# Mutating an antibody against the ATP synthase epsilon chain

The target is the ATP synthase epsilon chain from Mycoplasmatota.

Target sequence: MKNNSPTIHLFISTLEGVFFEKDVRSVSLRTVSGGQITFLPEHAPFMSNIEVGKLWINQPNDPDYKLCAIGGGLVYVDSKQIKIITDDIVDCNDIDLQRALKQRDKALSALRTSTHEDNTNIEIQLRKAISKIDIFQNH

Starting antibody Fv, numbered sequentially along each chain: VH: QVQLVQSGAEVKKPGASVKVSCKASGYSSGFQNYHWVRQAPGQGLEWMGKIYFNYGVIKYAPRLQDRVTMTRDTSTSTVYMELSSLRSEDTAVYYCARGESDLSSYWGQGTTVTVSS VL: DVVMTQSPLSLPVTLGQPASISCKSSQSLLTDDGRTALSWFQQRPGQSPRRLIYWLSNRESGVPDRFSGSGSGTDFTLKISRVEAEDVGVYYCMQHVQFPLTFGQGTRLEIK

All structures and outcomes here are model predictions, not experimental measurements.

## 1. What does heavy p.Lys50Arg do?

Heavy Lys50, in CDR-H2, hydrogen-bonds to the backbone of target Leu111 and Arg112.

Prediction: The mutation is tolerated, and the starting design stays. Arginine keeps both bonds and adds one to the backbone of target Ser114, while heavy Tyr52 and Asn54 lose contacts. Gains and losses may cancel.

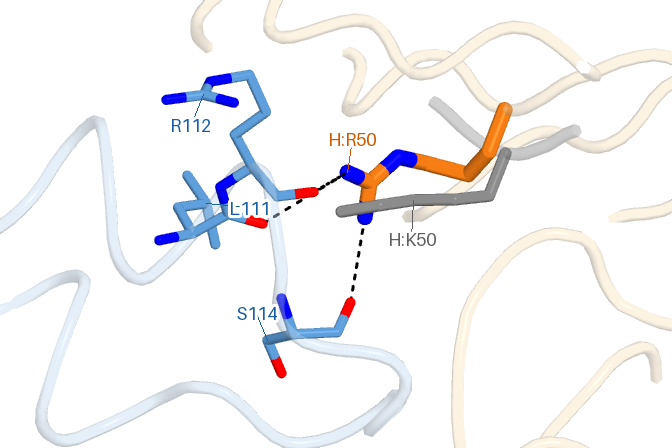
Heavy p.Lys50Arg, with the old side chain gray, the new one orange, and target Leu111, Arg112 and Ser114 blue. Throughout, dashed lines are the polar contacts of just the one model drawn; the text goes by what most predictions agree on, which may be fewer bonds.

## 2. How does heavy p.Tyr55Leu fare?

Heavy Tyr55, in CDR-H2, lies against Glu123, Leu126 and Ile130 on a target helix.

Prediction: Computed binding goes down, so tyrosine stays. The variant cannot be placed reliably on the target. Leucine may be a poor substitute for a broad ring that spans successive helical turns.

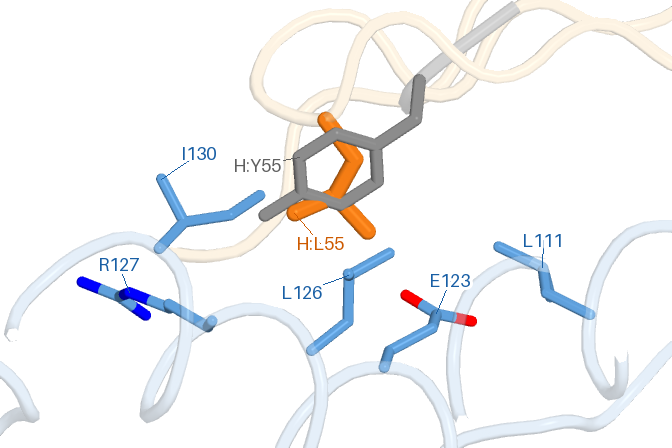
Heavy p.Tyr55Leu with target Glu123, Leu126 and Ile130.

## 3. What happens with heavy p.Phe31Asn?

Heavy Phe31, in CDR-H1, rests against target Glu123.

Prediction: Computed binding is essentially unchanged, and the mutation is not kept. Asparagine only grazes target Thr120 and Glu123, and heavy Asn54 loses its packing against Glu123. The aromatic ring appears dispensable.

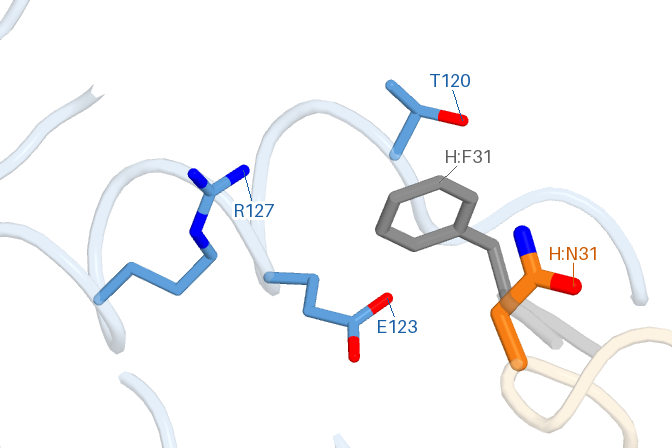
Heavy p.Phe31Asn with target Thr120, Glu123 and Arg127.

## 4. What is the effect of heavy p.Lys59Leu?

Heavy Lys59, in CDR-H2, makes only marginal contact with target Arg112.

Prediction: The mutation is strongly damaging and is dropped. No dependable binding arrangement emerges, and lysine's faint contact does not explain so large a loss.

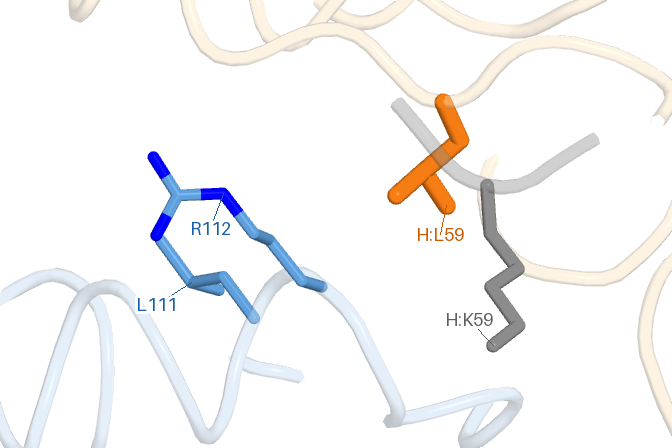
Heavy p.Lys59Leu with target Leu111 and Arg112.

## 5. What does light p.Asp33Leu do?

Light Asp33, in CDR-L1, just brushes target His116.

Prediction: Computed binding goes up, making this the best design so far. Leucine itself only skims target Asn121, but the antibody shifts. Heavy Lys50 gains a salt bridge to target Glu117 and loses its bond to the Leu111 backbone. Heavy Asn33 now hydrogen-bonds to target Glu123, while heavy Tyr52 switches its bond from Glu123 to Asn119. Removing a negative charge may ease the approach to the target loop carrying Glu117 and Asp118.

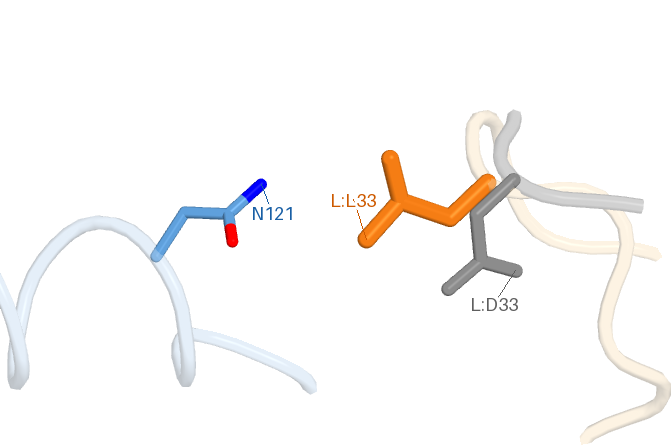
Light p.Asp33Leu with target Asn121, the old binder overlaid on the new pose.

## 6. How do heavy p.Tyr55Thr/p.Ser101Asn and light p.Phe99Ile/p.Leu101His fare together?

Heavy Tyr55 covers target Leu126 and Ile130, and heavy Ser101, in CDR-H3, grazes Glu117 and Asp118. In CDR-L3, light Phe99 lies along target Thr115 to Glu117, bonding backbone to backbone with Thr115, and light Leu101 rests against Glu117.

Prediction: Computed binding goes down sharply, and none of the four is kept. The complex cannot be modelled with confidence. Losing two aromatic rings is a plausible cause, but no single mutation can be blamed.

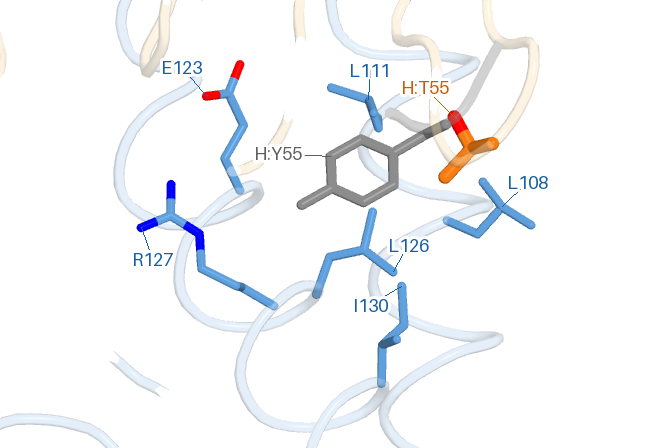
Heavy p.Tyr55Thr with target Glu123, Leu126 and Ile130.

## 7. What comes of heavy p.Phe31Leu/p.Asn33Leu/p.Gly99Thr with light p.Gln98Asn?

In CDR-H1, heavy Phe31 leans on target Glu123 and heavy Asn33 hydrogen-bonds to it. Heavy Gly99, in CDR-H3, has no stable target contact. Light Gln98, in CDR-L3, skims target Thr115 to Glu117.

Prediction: The combination is advantageous and becomes the best design so far. The antibody shifts again, with heavy Leu31 against target Asn119 and Glu123. Heavy Leu33 and Thr99 both meet target Glu117, the threonine adding a hydrogen bond, while light Asn98 only brushes Thr115. Heavy Lys50 trades its salt bridge for bonds to the backbone of target Leu111 and Arg112. A snugger site for Glu117 may explain the gain, though the credit belongs to the set.

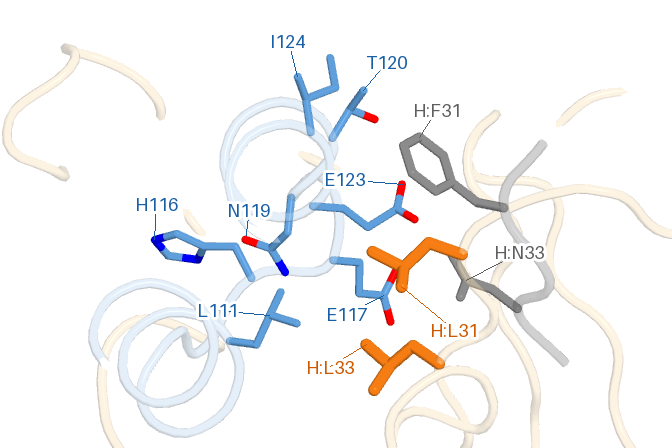
Heavy p.Phe31Leu/p.Asn33Leu with target Glu117, Asn119 and Glu123.

## 8. What happens with light p.Asn98Met?

Light Asn98 sits at the fringe of the interface, scarcely reaching target Thr115.

Prediction: Methionine is tolerated, but asparagine stays. The new side chain makes the same faint contact, suggesting that this position contributes little.

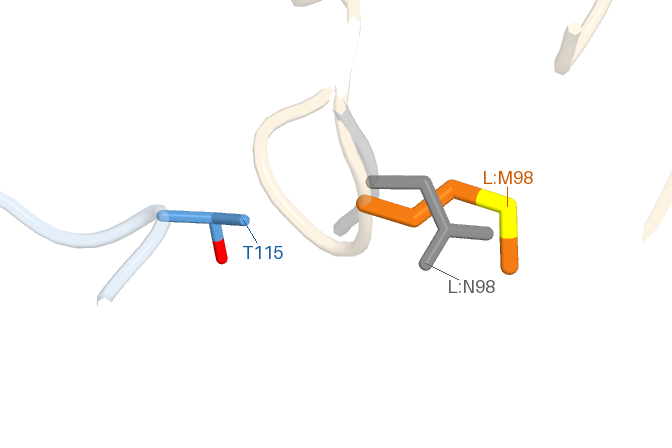
Light p.Asn98Met with target Thr115.

## 9. What do heavy p.Lys50Ser/p.Leu103Ile and light p.Ala37Asp/p.Phe99Leu do together?

Heavy Lys50 bonds to the backbone of target Leu111, Arg112 and Ser114, and heavy Leu103, in CDR-H3, presses against Glu117 and Asp118. Light Ala37, in CDR-L1, grazes target His116, while light Phe99 covers Thr113 to Thr115.

Prediction: This variant is severely damaging and is set aside. Its placement on the target is uncertain. Serine is probably too short to replace lysine's bonds, and aspartate adds negative charge near an acidic loop, but the four effects cannot be separated.

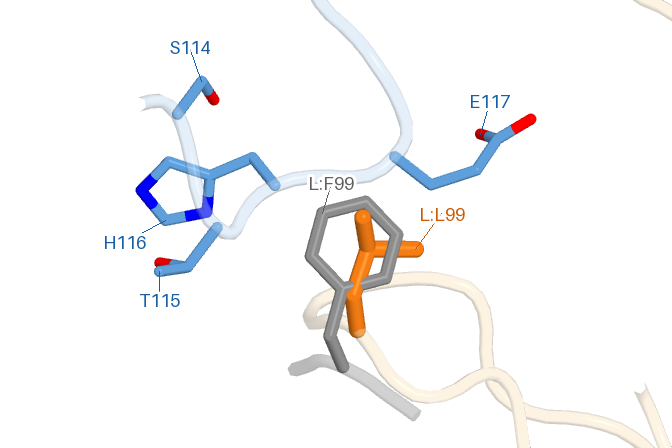
Light p.Phe99Leu with target Ser114 to Glu117, the old binder overlaid on the new pose.

## 10. How does light p.Leu101Gln fare?

Light Leu101 now makes only glancing contact with target Thr115.

Prediction: Computed binding goes down steeply, so leucine stays. No reliable complex is obtained, and the original contact cannot account for the drop. Leucine may support the surrounding antibody loops in a way polar glutamine cannot.

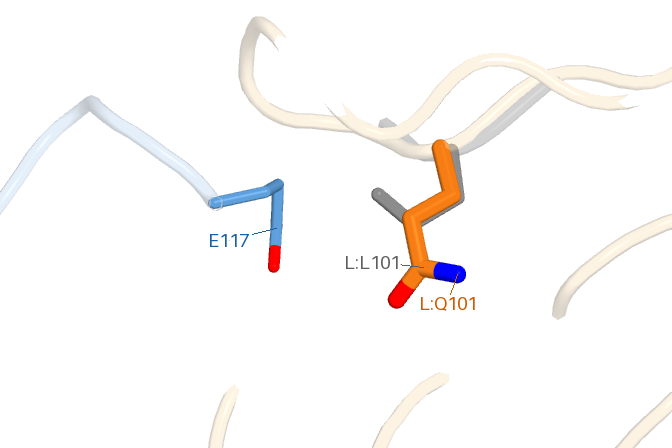
Light p.Leu101Gln with target Glu117, the old binder overlaid on the new pose.

## 11. What follows from heavy p.Leu33Gly with light p.Thr31Ser/p.Arg35Lys/p.Phe99Tyr?

Heavy Leu33 rests against target Glu117. In CDR-L1, light Thr31 brushes target His116 and light Arg35 forms a salt bridge with Asp118. Light Phe99 lies along target Thr113 to Thr115.

Prediction: Together they are strongly damaging, and none is carried forward. The antibody shifts, leaving heavy Gly33 and light Ser31 and Lys35 without stable target contacts. Light Tyr99 hydrogen-bonds to target Glu117 and the Thr115 backbone. The lost packing and the lost bridge to Asp118 may outweigh such new bonds, though no mutation is isolated here.

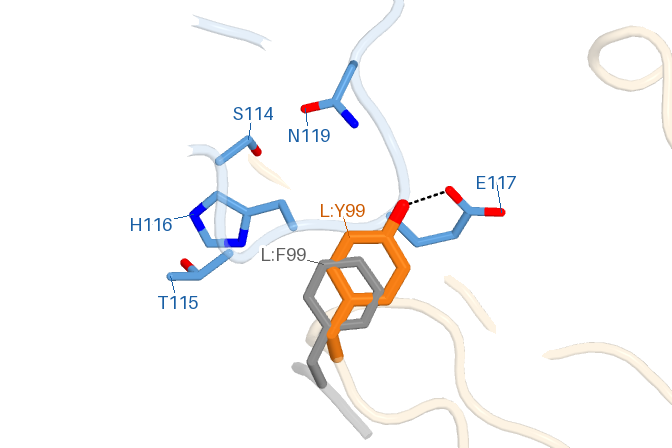
Light p.Phe99Tyr with target Thr115, His116 and Glu117, the old binder overlaid on the new pose.

## 12. What is the effect of light p.Glu60Ala?

Light Glu60, in CDR-L2, has no lasting contact with the target.

Prediction: The mutation is advantageous and joins the best design so far. Alanine makes no stable contact either, although heavy Leu31 now reaches target Leu111. Direct contacts at the mutated position do not explain the gain; weaker long-range repulsion from the acidic target loop might.

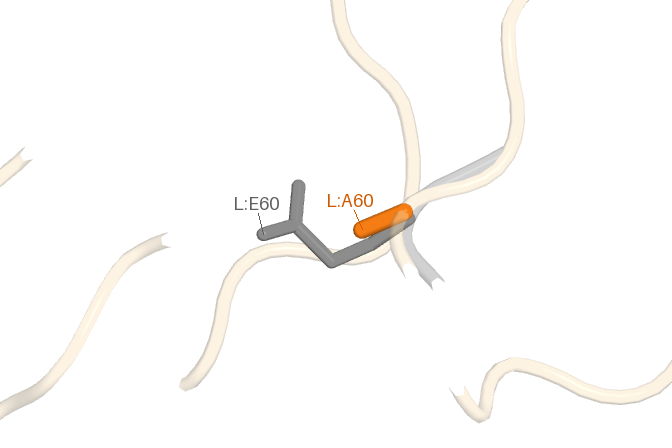
Light p.Glu60Ala, with no target residue close enough to draw.

## 13. What does heavy p.Leu33Gln do?

Heavy Leu33 provides a nonpolar surface for target Glu117 to lie against.

Prediction: Computed binding goes down by a wide margin, and leucine is retained. Glutamine hydrogen-bonds to target Glu123 instead, and the antibody shifts. Heavy His35 loses its bond to target Glu117, and heavy Leu31 leaves Leu111 and Asn119 for Arg127. Heavy Lys50 regains its salt bridge to Glu117, apparently without compensating. Leucine probably helps keep that glutamate seated.

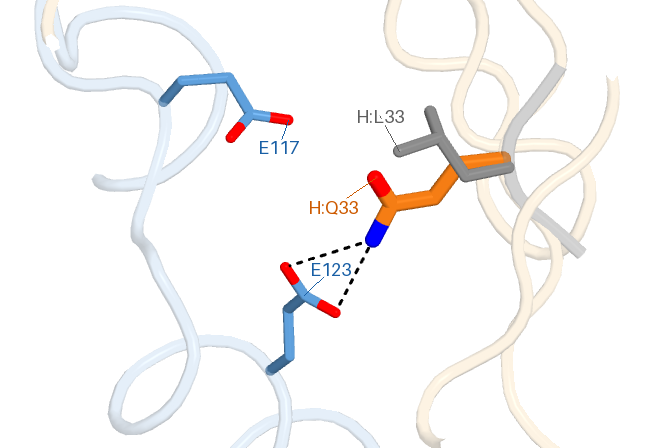
Heavy p.Leu33Gln with target Glu117 and Glu123, the old binder overlaid on the new pose.

## 14. How does light p.Trp55Asn fare?

Light Trp55, in CDR-L2, lies against target His116 and Asp118 and hydrogen-bonds to the latter.

Prediction: Asparagine is highly damaging, so tryptophan stays. The smaller residue has no stable target contact, and heavy Leu33, His35 and Thr99 lose interactions with target Glu117, although light Thr31 and Leu33 gain packing against His116. The large indole ring likely braces the whole target loop.

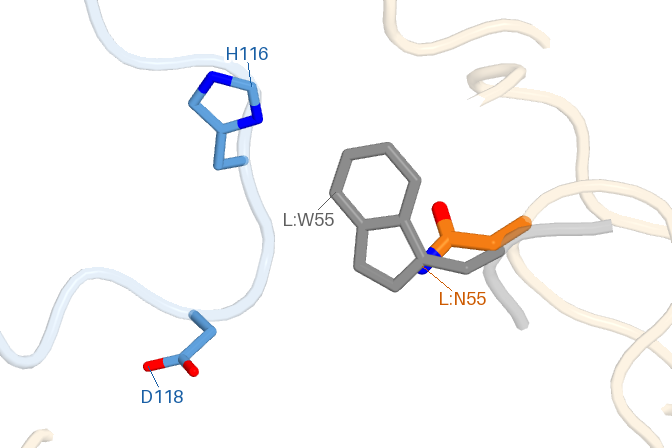
Light p.Trp55Asn with target His116 and Asp118.

## The best design and what this target wants

Variant 12 is the best overall, with computed binding far above the start and a moderately confident interface. It carries heavy p.Phe31Leu/p.Asn33Leu/p.Gly99Thr and light p.Asp33Leu/p.Glu60Ala/p.Gln98Asn.

Final sequence: VH: QVQLVQSGAEVKKPGASVKVSCKASGYSSGLQLYHWVRQAPGQGLEWMGKIYFNYGVIKYAPRLQDRVTMTRDTSTSTVYMELSSLRSEDTAVYYCARTESDLSSYWGQGTTVTVSS VL: DVVMTQSPLSLPVTLGQPASISCKSSQSLLTDLGRTALSWFQQRPGQSPRRLIYWLSNRASGVPDRFSGSGSGTDFTLKISRVEAEDVGVYYCMQHVNFPLTFGQGTRLEIK

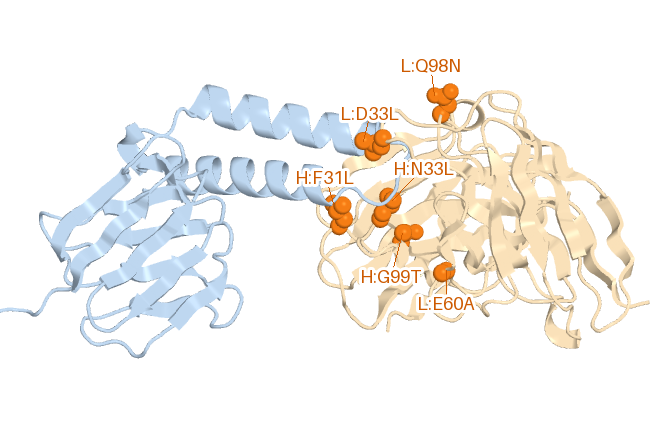
The final complex, with the target pale blue, the binder pale orange and side chains that differ from the start as orange spheres.

The predictions favor surrounding the target's acidic loop with both packing and polar partners. Target Glu117 lies against heavy Leu33 and Leu103, hydrogen-bonds with heavy His35 and Thr99, and pairs with light Arg51. Target Asp118 meets a large aromatic donor, light Trp55, and a positive charge, light Arg35. Light His96 and Phe99 hold the preceding stretch of the loop.

Along the target helices, the predictions favor a long, positive side chain at heavy position 50 and tyrosine at heavy 55, with heavy Tyr52 and Val57 packed against target Leu111. Heavy 31 and light 98 appear more permissive.

They also favor nonpolar residues over acidic ones at light 33 and 60. They argue against shrinking the rings at position 55 of either chain, putting glutamine at heavy 33 or light 101, and replacing heavy Lys59 with leucine. Light Leu101 and heavy Lys59 suggest that a residue with little target contact can still matter greatly.